Nanobody changes against interleukin 34

The target is interleukin 34 from Archelosauria: MQRGYAPFLYFVAVLGLEAAMQKECRIIEALQNKLTYQQRLQYMKHYFPINYTVNVQFEEVLRVANITRLRDRNVGELSLRFLWLSVNSQVLLKIRAVLLEKHPAWEYTRDLCLLFDQLAEEYENCNQGNVDTNVWDVVEQVLSGDAGSSRKAVRPKALLDNCAKVMWMLPFACWDSCPPLMFPVP

The starting binder is a nanobody (VHH) of 123 residues: QVQLVESGGGMVQPGGSLRLSCAASGFSFALYAMHWVRRAPGKGPEWVSTIGFFGYNIYYADSVKGRFTISRDNAKNTLYLQMNSLKPEDTALYYCAKSKERGDASYGGIDYWGQGTQVTVSS

Folding the sequences together gives this model.
């Protein structure tokens, strides 16, 4: 008799999906808690010299209006999440690169970089191969640091304001399932 | 023009170690999953290891698990395979291989591989 198997198999399947969905949501919740207005003001403005800027690529200035325009062109939400993740990972590394470990914003910036690393790991686990070609081209530009890209001087707080505001627009994948990975070989 | 150039092979005694490198050019290395594949004398290709484009998803064939470590340096466009506790069965020509599609999607399989580097494990 297999009365225990059906509830157990369903329970295992539900817990497996719930665990994967909860991990991304937990990382986003941690980012939400670190990207409050007061924390961005304290760590990215108060602890920097007045009018301090970092140099970023034009493509690394990702605003709410950029997301809205992409949605109007029917760019899918998985592509917009990948764009946001890729851009802000690089932006945070550039902010970290101007800080010494003794700087009062060092640990805050390091912790944000670590959270974005965890998001990148979750994105890889989902094997998101169906990203819009135009988004791939922007991400390629951002990751390569192509010398042909225009540079822009931007205040650290403005970059994190963009990060936080765009994050609130995006539906994170508490609801998405990850496709299985396939290995290349005979 | 995609190029993959493997190096670091050689002769080593059983229990020894080697580190293979693969220099990549002609494509955006940081956007592609990468693989090591080997071909033993008189045999077909055998998948060894895969690393995702961000470098977090890592997989090994059972025969090398715990002994081999794949890694990548996207700033240097270089793929690595650290091989420890080498056995005579590891003797093969080792190829670096590129996924066809950007990201970790493996639907199209491998589209490019190099000339390979020879690893020989013998007493």

The site considered here is a mostly helical surface of the target. It mixes aromatic and aliphatic residues (F82, A120, Y123, W136, L143) with acidic ones (D117, E121, E124, D137, E140) and neutral polar ones (S86, N125, T133), and it extends to the loop residues L181 and P184.

All structures and all shifts in binding described here are computed, and none has been checked by experiment. Residues are numbered sequentially along each chain, not by an antibody scheme. Each round alters the parent sequence, meaning the best design so far, and is judged against it.

Round 1 makes N57Y+R102Q, which is expected to reduce affinity. It puts an aromatic ring into CDR2 and takes a positive charge out of CDR3. Neither the starting design nor this variant can be placed reliably on the target, so there are no contacts to explain the result.

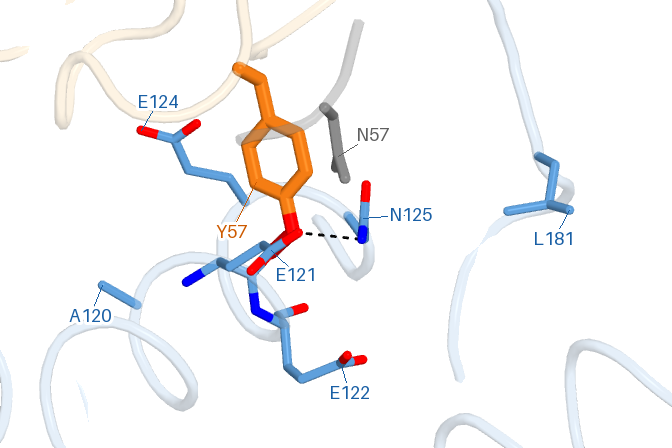
N57Y near target E121, E124, N125 and L181, with the old side chain in gray, the new one in orange and target residues in blue. Throughout, dashed lines are the polar contacts of just the one model drawn; the description keeps to bonds found in a majority of the models.

In round 2, L31H is expected to hurt. A polar ring replaces an aliphatic side chain in CDR1, and how the nanobody sits on the target remains uncertain.

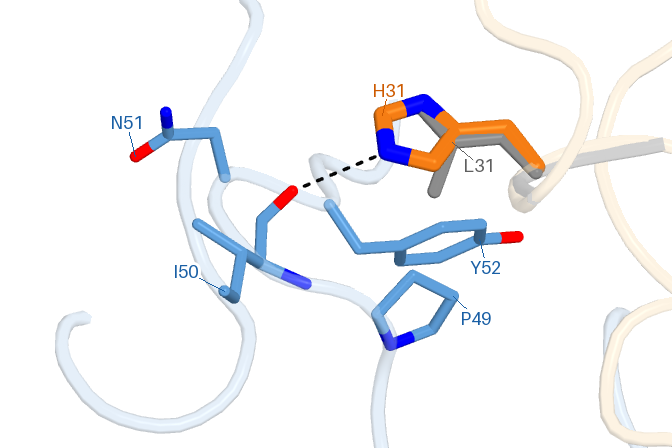
L31H with target P49, I50, N51 and Y52, the old binder superimposed on the new pose.

Round 3 tries A105L, and predicted binding is reduced. The added hydrophobic bulk in CDR3 brings no well-defined complex, so the cause is unclear.

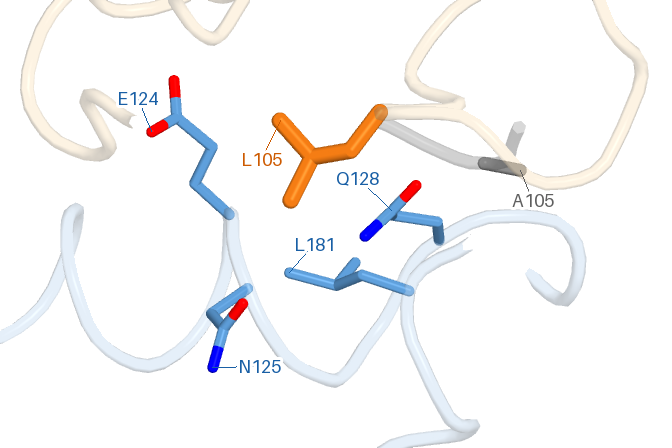
A105L with target E124, N125, Q128 and L181, the old binder overlaid on the new pose.

The pair in round 4, F53V+G109F, is expected to lower affinity. CDR2 loses an aromatic ring, while CDR3 gains one in place of a flexible glycine. The effects cannot be separated, and the model is too uncertain to assign contacts.

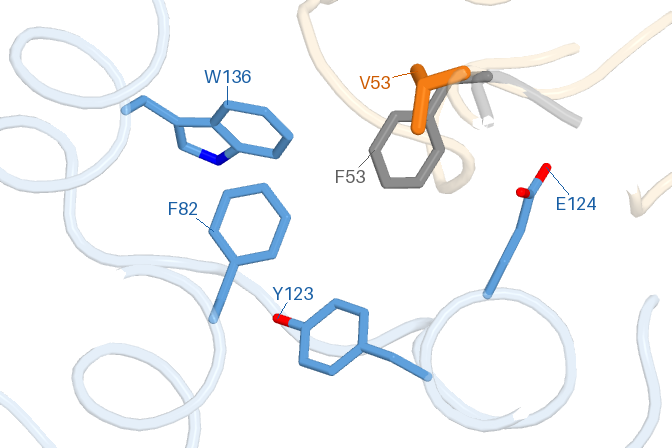
F53V beside target F82, Y123, E124 and W136.

With L31K in round 5, predicted binding is again reduced. Lysine is long and charged, and like histidine it leaves the binding mode unresolved.

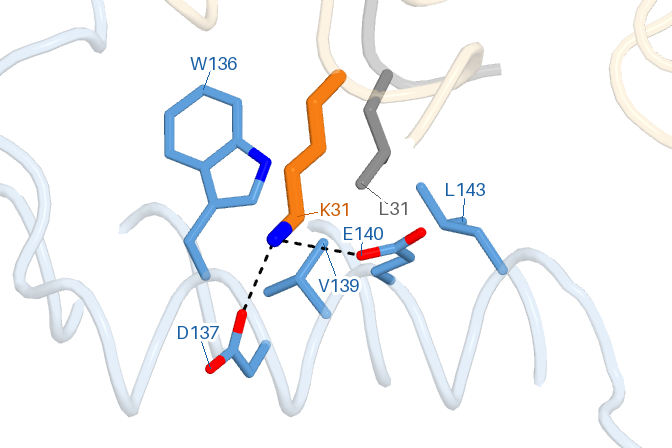
L31K near target W136, D137, E140 and L143.

Round 6 brings F54K, which is expected to hurt. It trades a CDR2 ring for a positive charge and yields no trustworthy placement. The starting design is still the parent sequence.

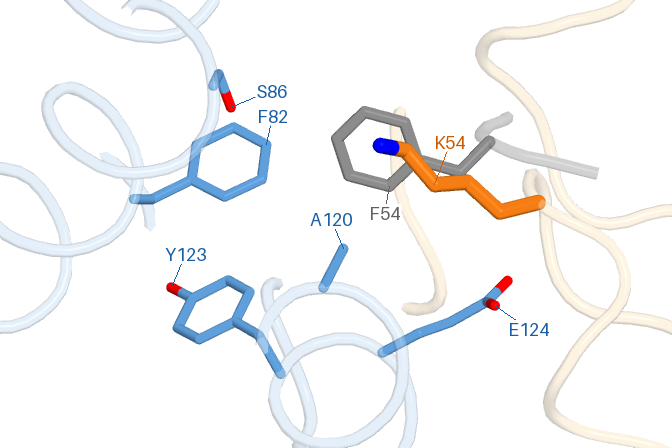
F54K among target F82, S86, A120, Y123 and E124.

Round 7 makes L31V, which is expected to enhance affinity greatly and is carried forward. The nanobody now takes up a definite position, with its V31 resting against target W136, E140 and L143. Valine is shorter than leucine and branches closer to the backbone. Since it also outperforms histidine and lysine, a reasonable inference is that this spot suits a compact hydrophobic side chain, although the earlier models are too uncertain to show any clash.

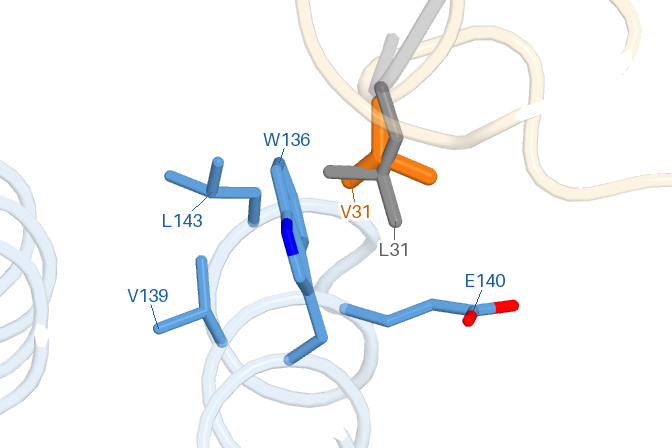
L31V with target W136, V139, E140 and L143.

In round 8, Y56R sharply reduces predicted binding. In the parent sequence, Y56 of CDR2 lies against target A120, E121 and E124, with a backbone hydrogen bond to E124. Arginine keeps that bond and forms salt bridges with target D117 and E121, but gives up the packing against A120 and E124. Binder F53 and F54 even gain contact with target L143. The contacts do not readily explain so large a loss, though they show that new salt bridges need not improve a design.

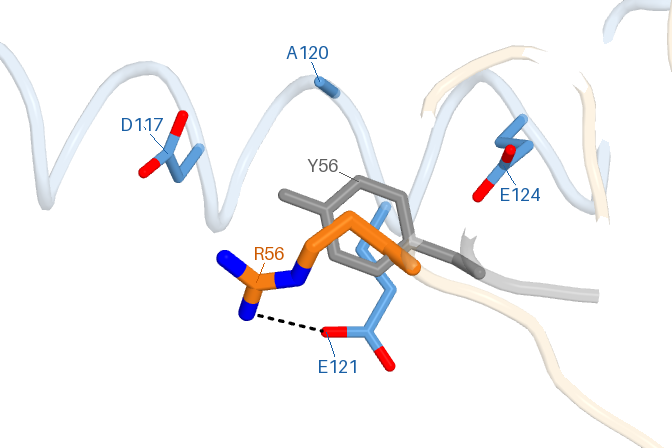
Y56R facing target D117, A120, E121 and E124.

Round 9 combines F53P+Y107F, and the pair is expected to hurt badly. Beforehand, binder F53 nestles against target F82 and W136 and makes a backbone hydrogen bond to E124, while binder Y107 touches target M182. Afterwards the complex is no longer well defined. Proline removes the ring, restricts the backbone and has no amide hydrogen to donate, which makes it the likelier cause, but neither change is tested alone.

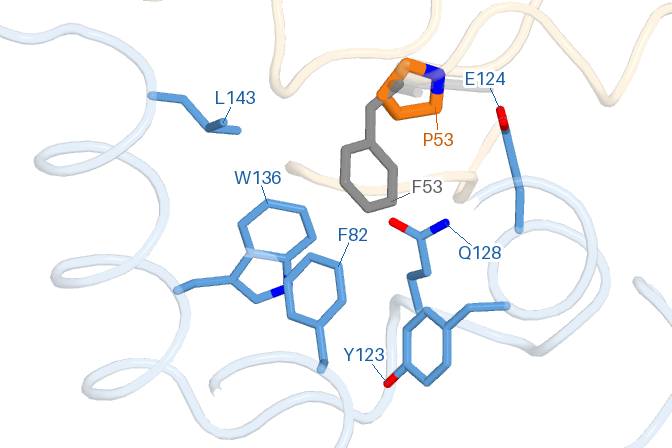
F53P amid target F82, Y123, E124, W136 and L143.

For F54Y+D104K in round 10, predicted binding is essentially unchanged. Binder Y54 keeps the phenylalanine's contacts with target F82, A120 and E124 and adds a hydrogen bond to S86. In CDR3, K104 removes a negative charge that sat close to target E124 and hydrogen bonds to target N130. Meanwhile, binder Y56 loses its packing against E124. Gains and losses may cancel, or the new bonds may be worth little in competition with water. Neither change is kept.

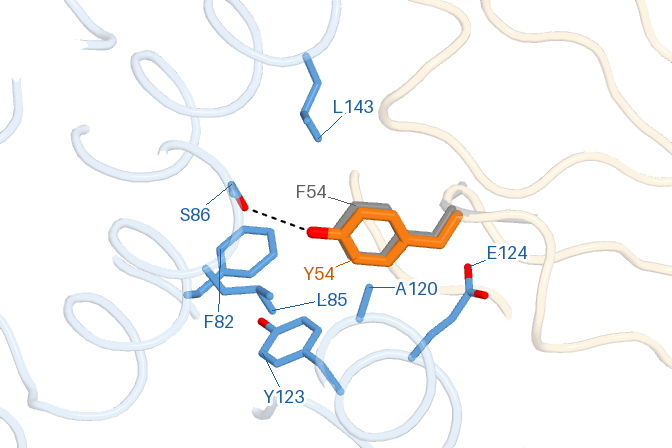
F54Y with target F82, S86, A120, Y123 and E124.

Round 11 tests Y56I+N57A, which is expected to reduce affinity by a wide margin. Binder I56 touches target D117 and E121 but loses the tyrosine's contacts with A120 and E124, including the backbone hydrogen bond. Binder A57 keeps its packing and backbone bond with E124, while the asparagine's bond to that residue's main chain disappears. Elsewhere, binder V31 slips off target L143, although binder F53 and F54 gain some packing. A weaker hold on E124 may be responsible, but this round cannot divide the loss between the changes.

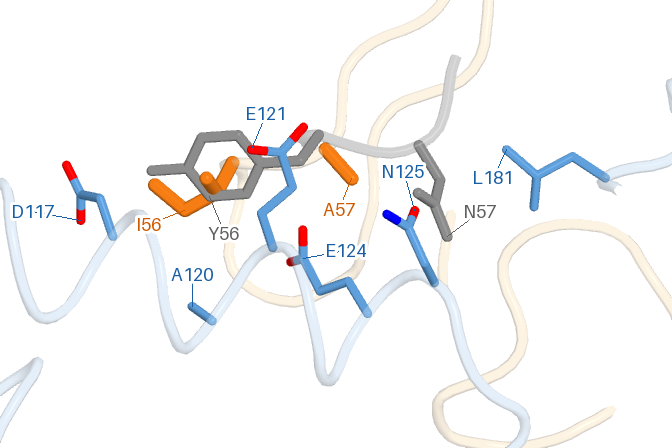
Y56I+N57A alongside target D117, A120, E121, E124 and N125.

In round 12, R102L is expected to hurt severely. R102 in the binder's CDR3 lies against target W136 and forms salt bridges with D137 and E140. Leucine could in principle pack against tryptophan, but it cannot pair with carboxylates, and the variant has no dependable position on the target.

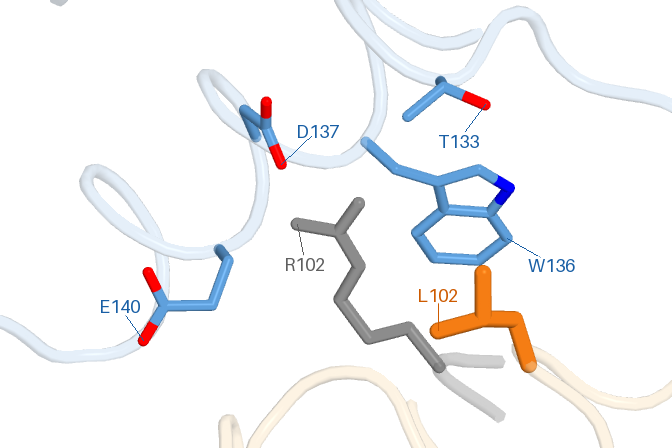
R102L near target T133, W136, D137 and E140.

Round 13 makes F53E+Y56A, and predicted binding is greatly reduced. The binder loses the ring that meets target F82 and W136 along with the one that covers A120 and E121, and its placement becomes uncertain. Glutamate also brings negative charge toward an already acidic surface. Either change, or both, could account for the drop.

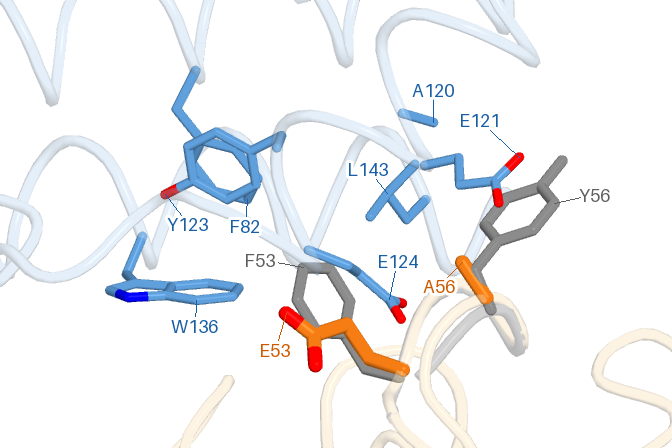
F53E+Y56A with target F82, A120, E121, E124 and W136, the variant superimposed on the earlier design's pose.

R102V, in round 14, is expected to reduce affinity steeply. As with leucine, the side chain can no longer form salt bridges with target D137 and E140, and no clear binding mode remains. Aliphatic residues of different sizes thus fare similarly, suggesting that this position depends on arginine's charge, its reach, or both.

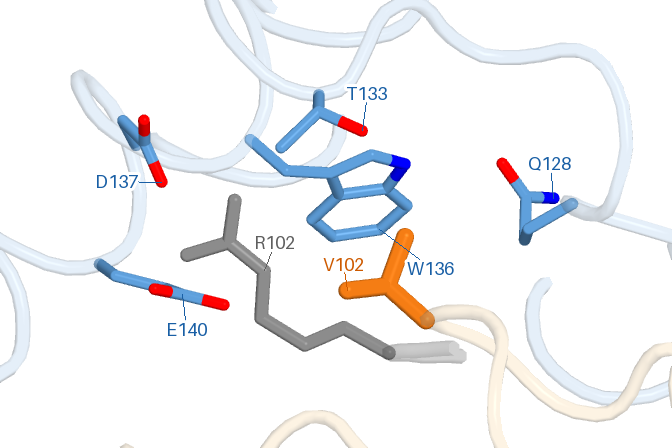
R102V near target Q128, T133, W136, D137 and E140.

Round 15 pairs N57A+Y107P, and predicted binding is improved, so both changes enter the parent sequence. Binder A57 again gives up the side-chain hydrogen bond while keeping its backbone bond and packing with target E124. In CDR3, P107 meets target P184, whereas the tyrosine met M182. Binder H35 loses contact with P184 and binder Y56 no longer packs against E124, but binder D104 also stops sitting close to the like charge of E124.

Proline may stiffen CDR3 in a useful shape, and less repulsion may help, though neither change can be credited alone. Because N57A is tolerated here, Y56I becomes the more likely source of the loss in round 11.

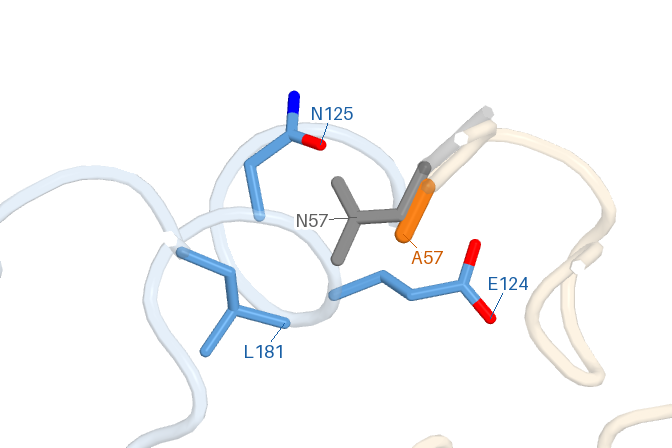
N57A beside target E124, N125 and L181.

Round 16 applies Y56K+A105I, leaving predicted binding about the same, and the pair is not adopted. Binder K56 trades contact with target A120 for packing and a salt bridge with D117, while retaining E121 and the backbone bond to E124. Binder I105 reaches target L181, where alanine had no lasting contact. Binder F54 gains target L143 and binder Y59 bonds to target N125, but binder G55 loses its backbone bond to E124. Given the result with arginine, I105 may be offsetting a cost at position 56, or lysine may simply be better tolerated in this parent sequence.

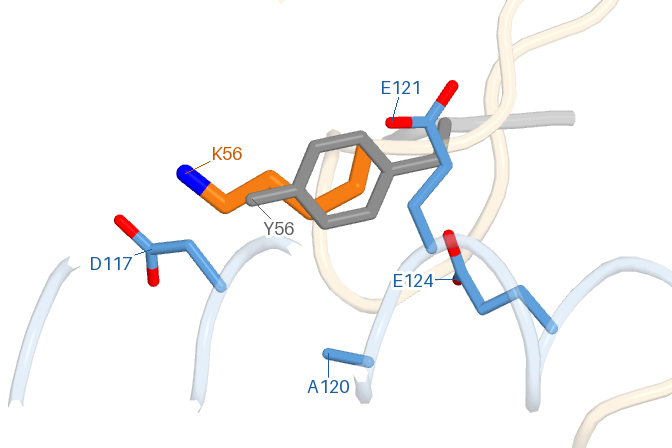
Y56K facing target D117, A120, E121 and E124.

The best design overall comes from round 15 and carries L31V+N57A+Y107P: QVQLVESGGGMVQPGGSLRLSCAASGFSFAVYAMHWVRRAPGKGPEWVSTIGFFGYAIYYADSVKGRFTISRDNAKNTLYLQMNSLKPEDTALYYCAKSKERGDASPGGIDYWGQGTQVTVSS

Its predicted binding is far better than that of the starting design, and its interface is modelled with moderate confidence.

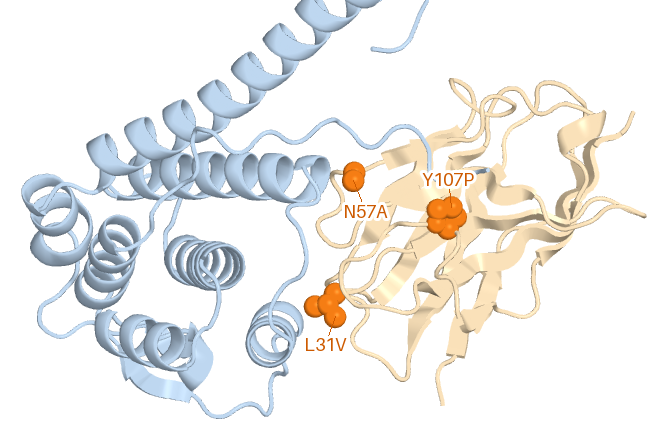
The whole final complex, with the target in pale blue, the binder in pale orange and the side chains that differ from the start as orange spheres.

Against this target, the predictions favor a compact hydrophobic residue at binder position 31, where valine meets target W136, E140 and L143, supported by binder S28 on E140 and A30 on L143. In CDR2 they favor aromatic rings at 53 and 54 around target F82, and a backbone from 53 to 57 that can hydrogen bond to target E124. Tyrosine is the best-supported choice at 56. In CDR3 they favor arginine at 102, lying on target W136 and pairing with D137 and E140. Alanine at 57 and proline at 107 are favored as a pair.

The predictions argue against larger or polar residues at binder position 31, aliphatic residues at 102, and lysine at 54. Every variant without the ring at 53 also fares worse, though each carries another change. Acidic as the site is, trading an aromatic side chain for a positive charge never improves predicted binding in these rounds, even when a salt bridge forms.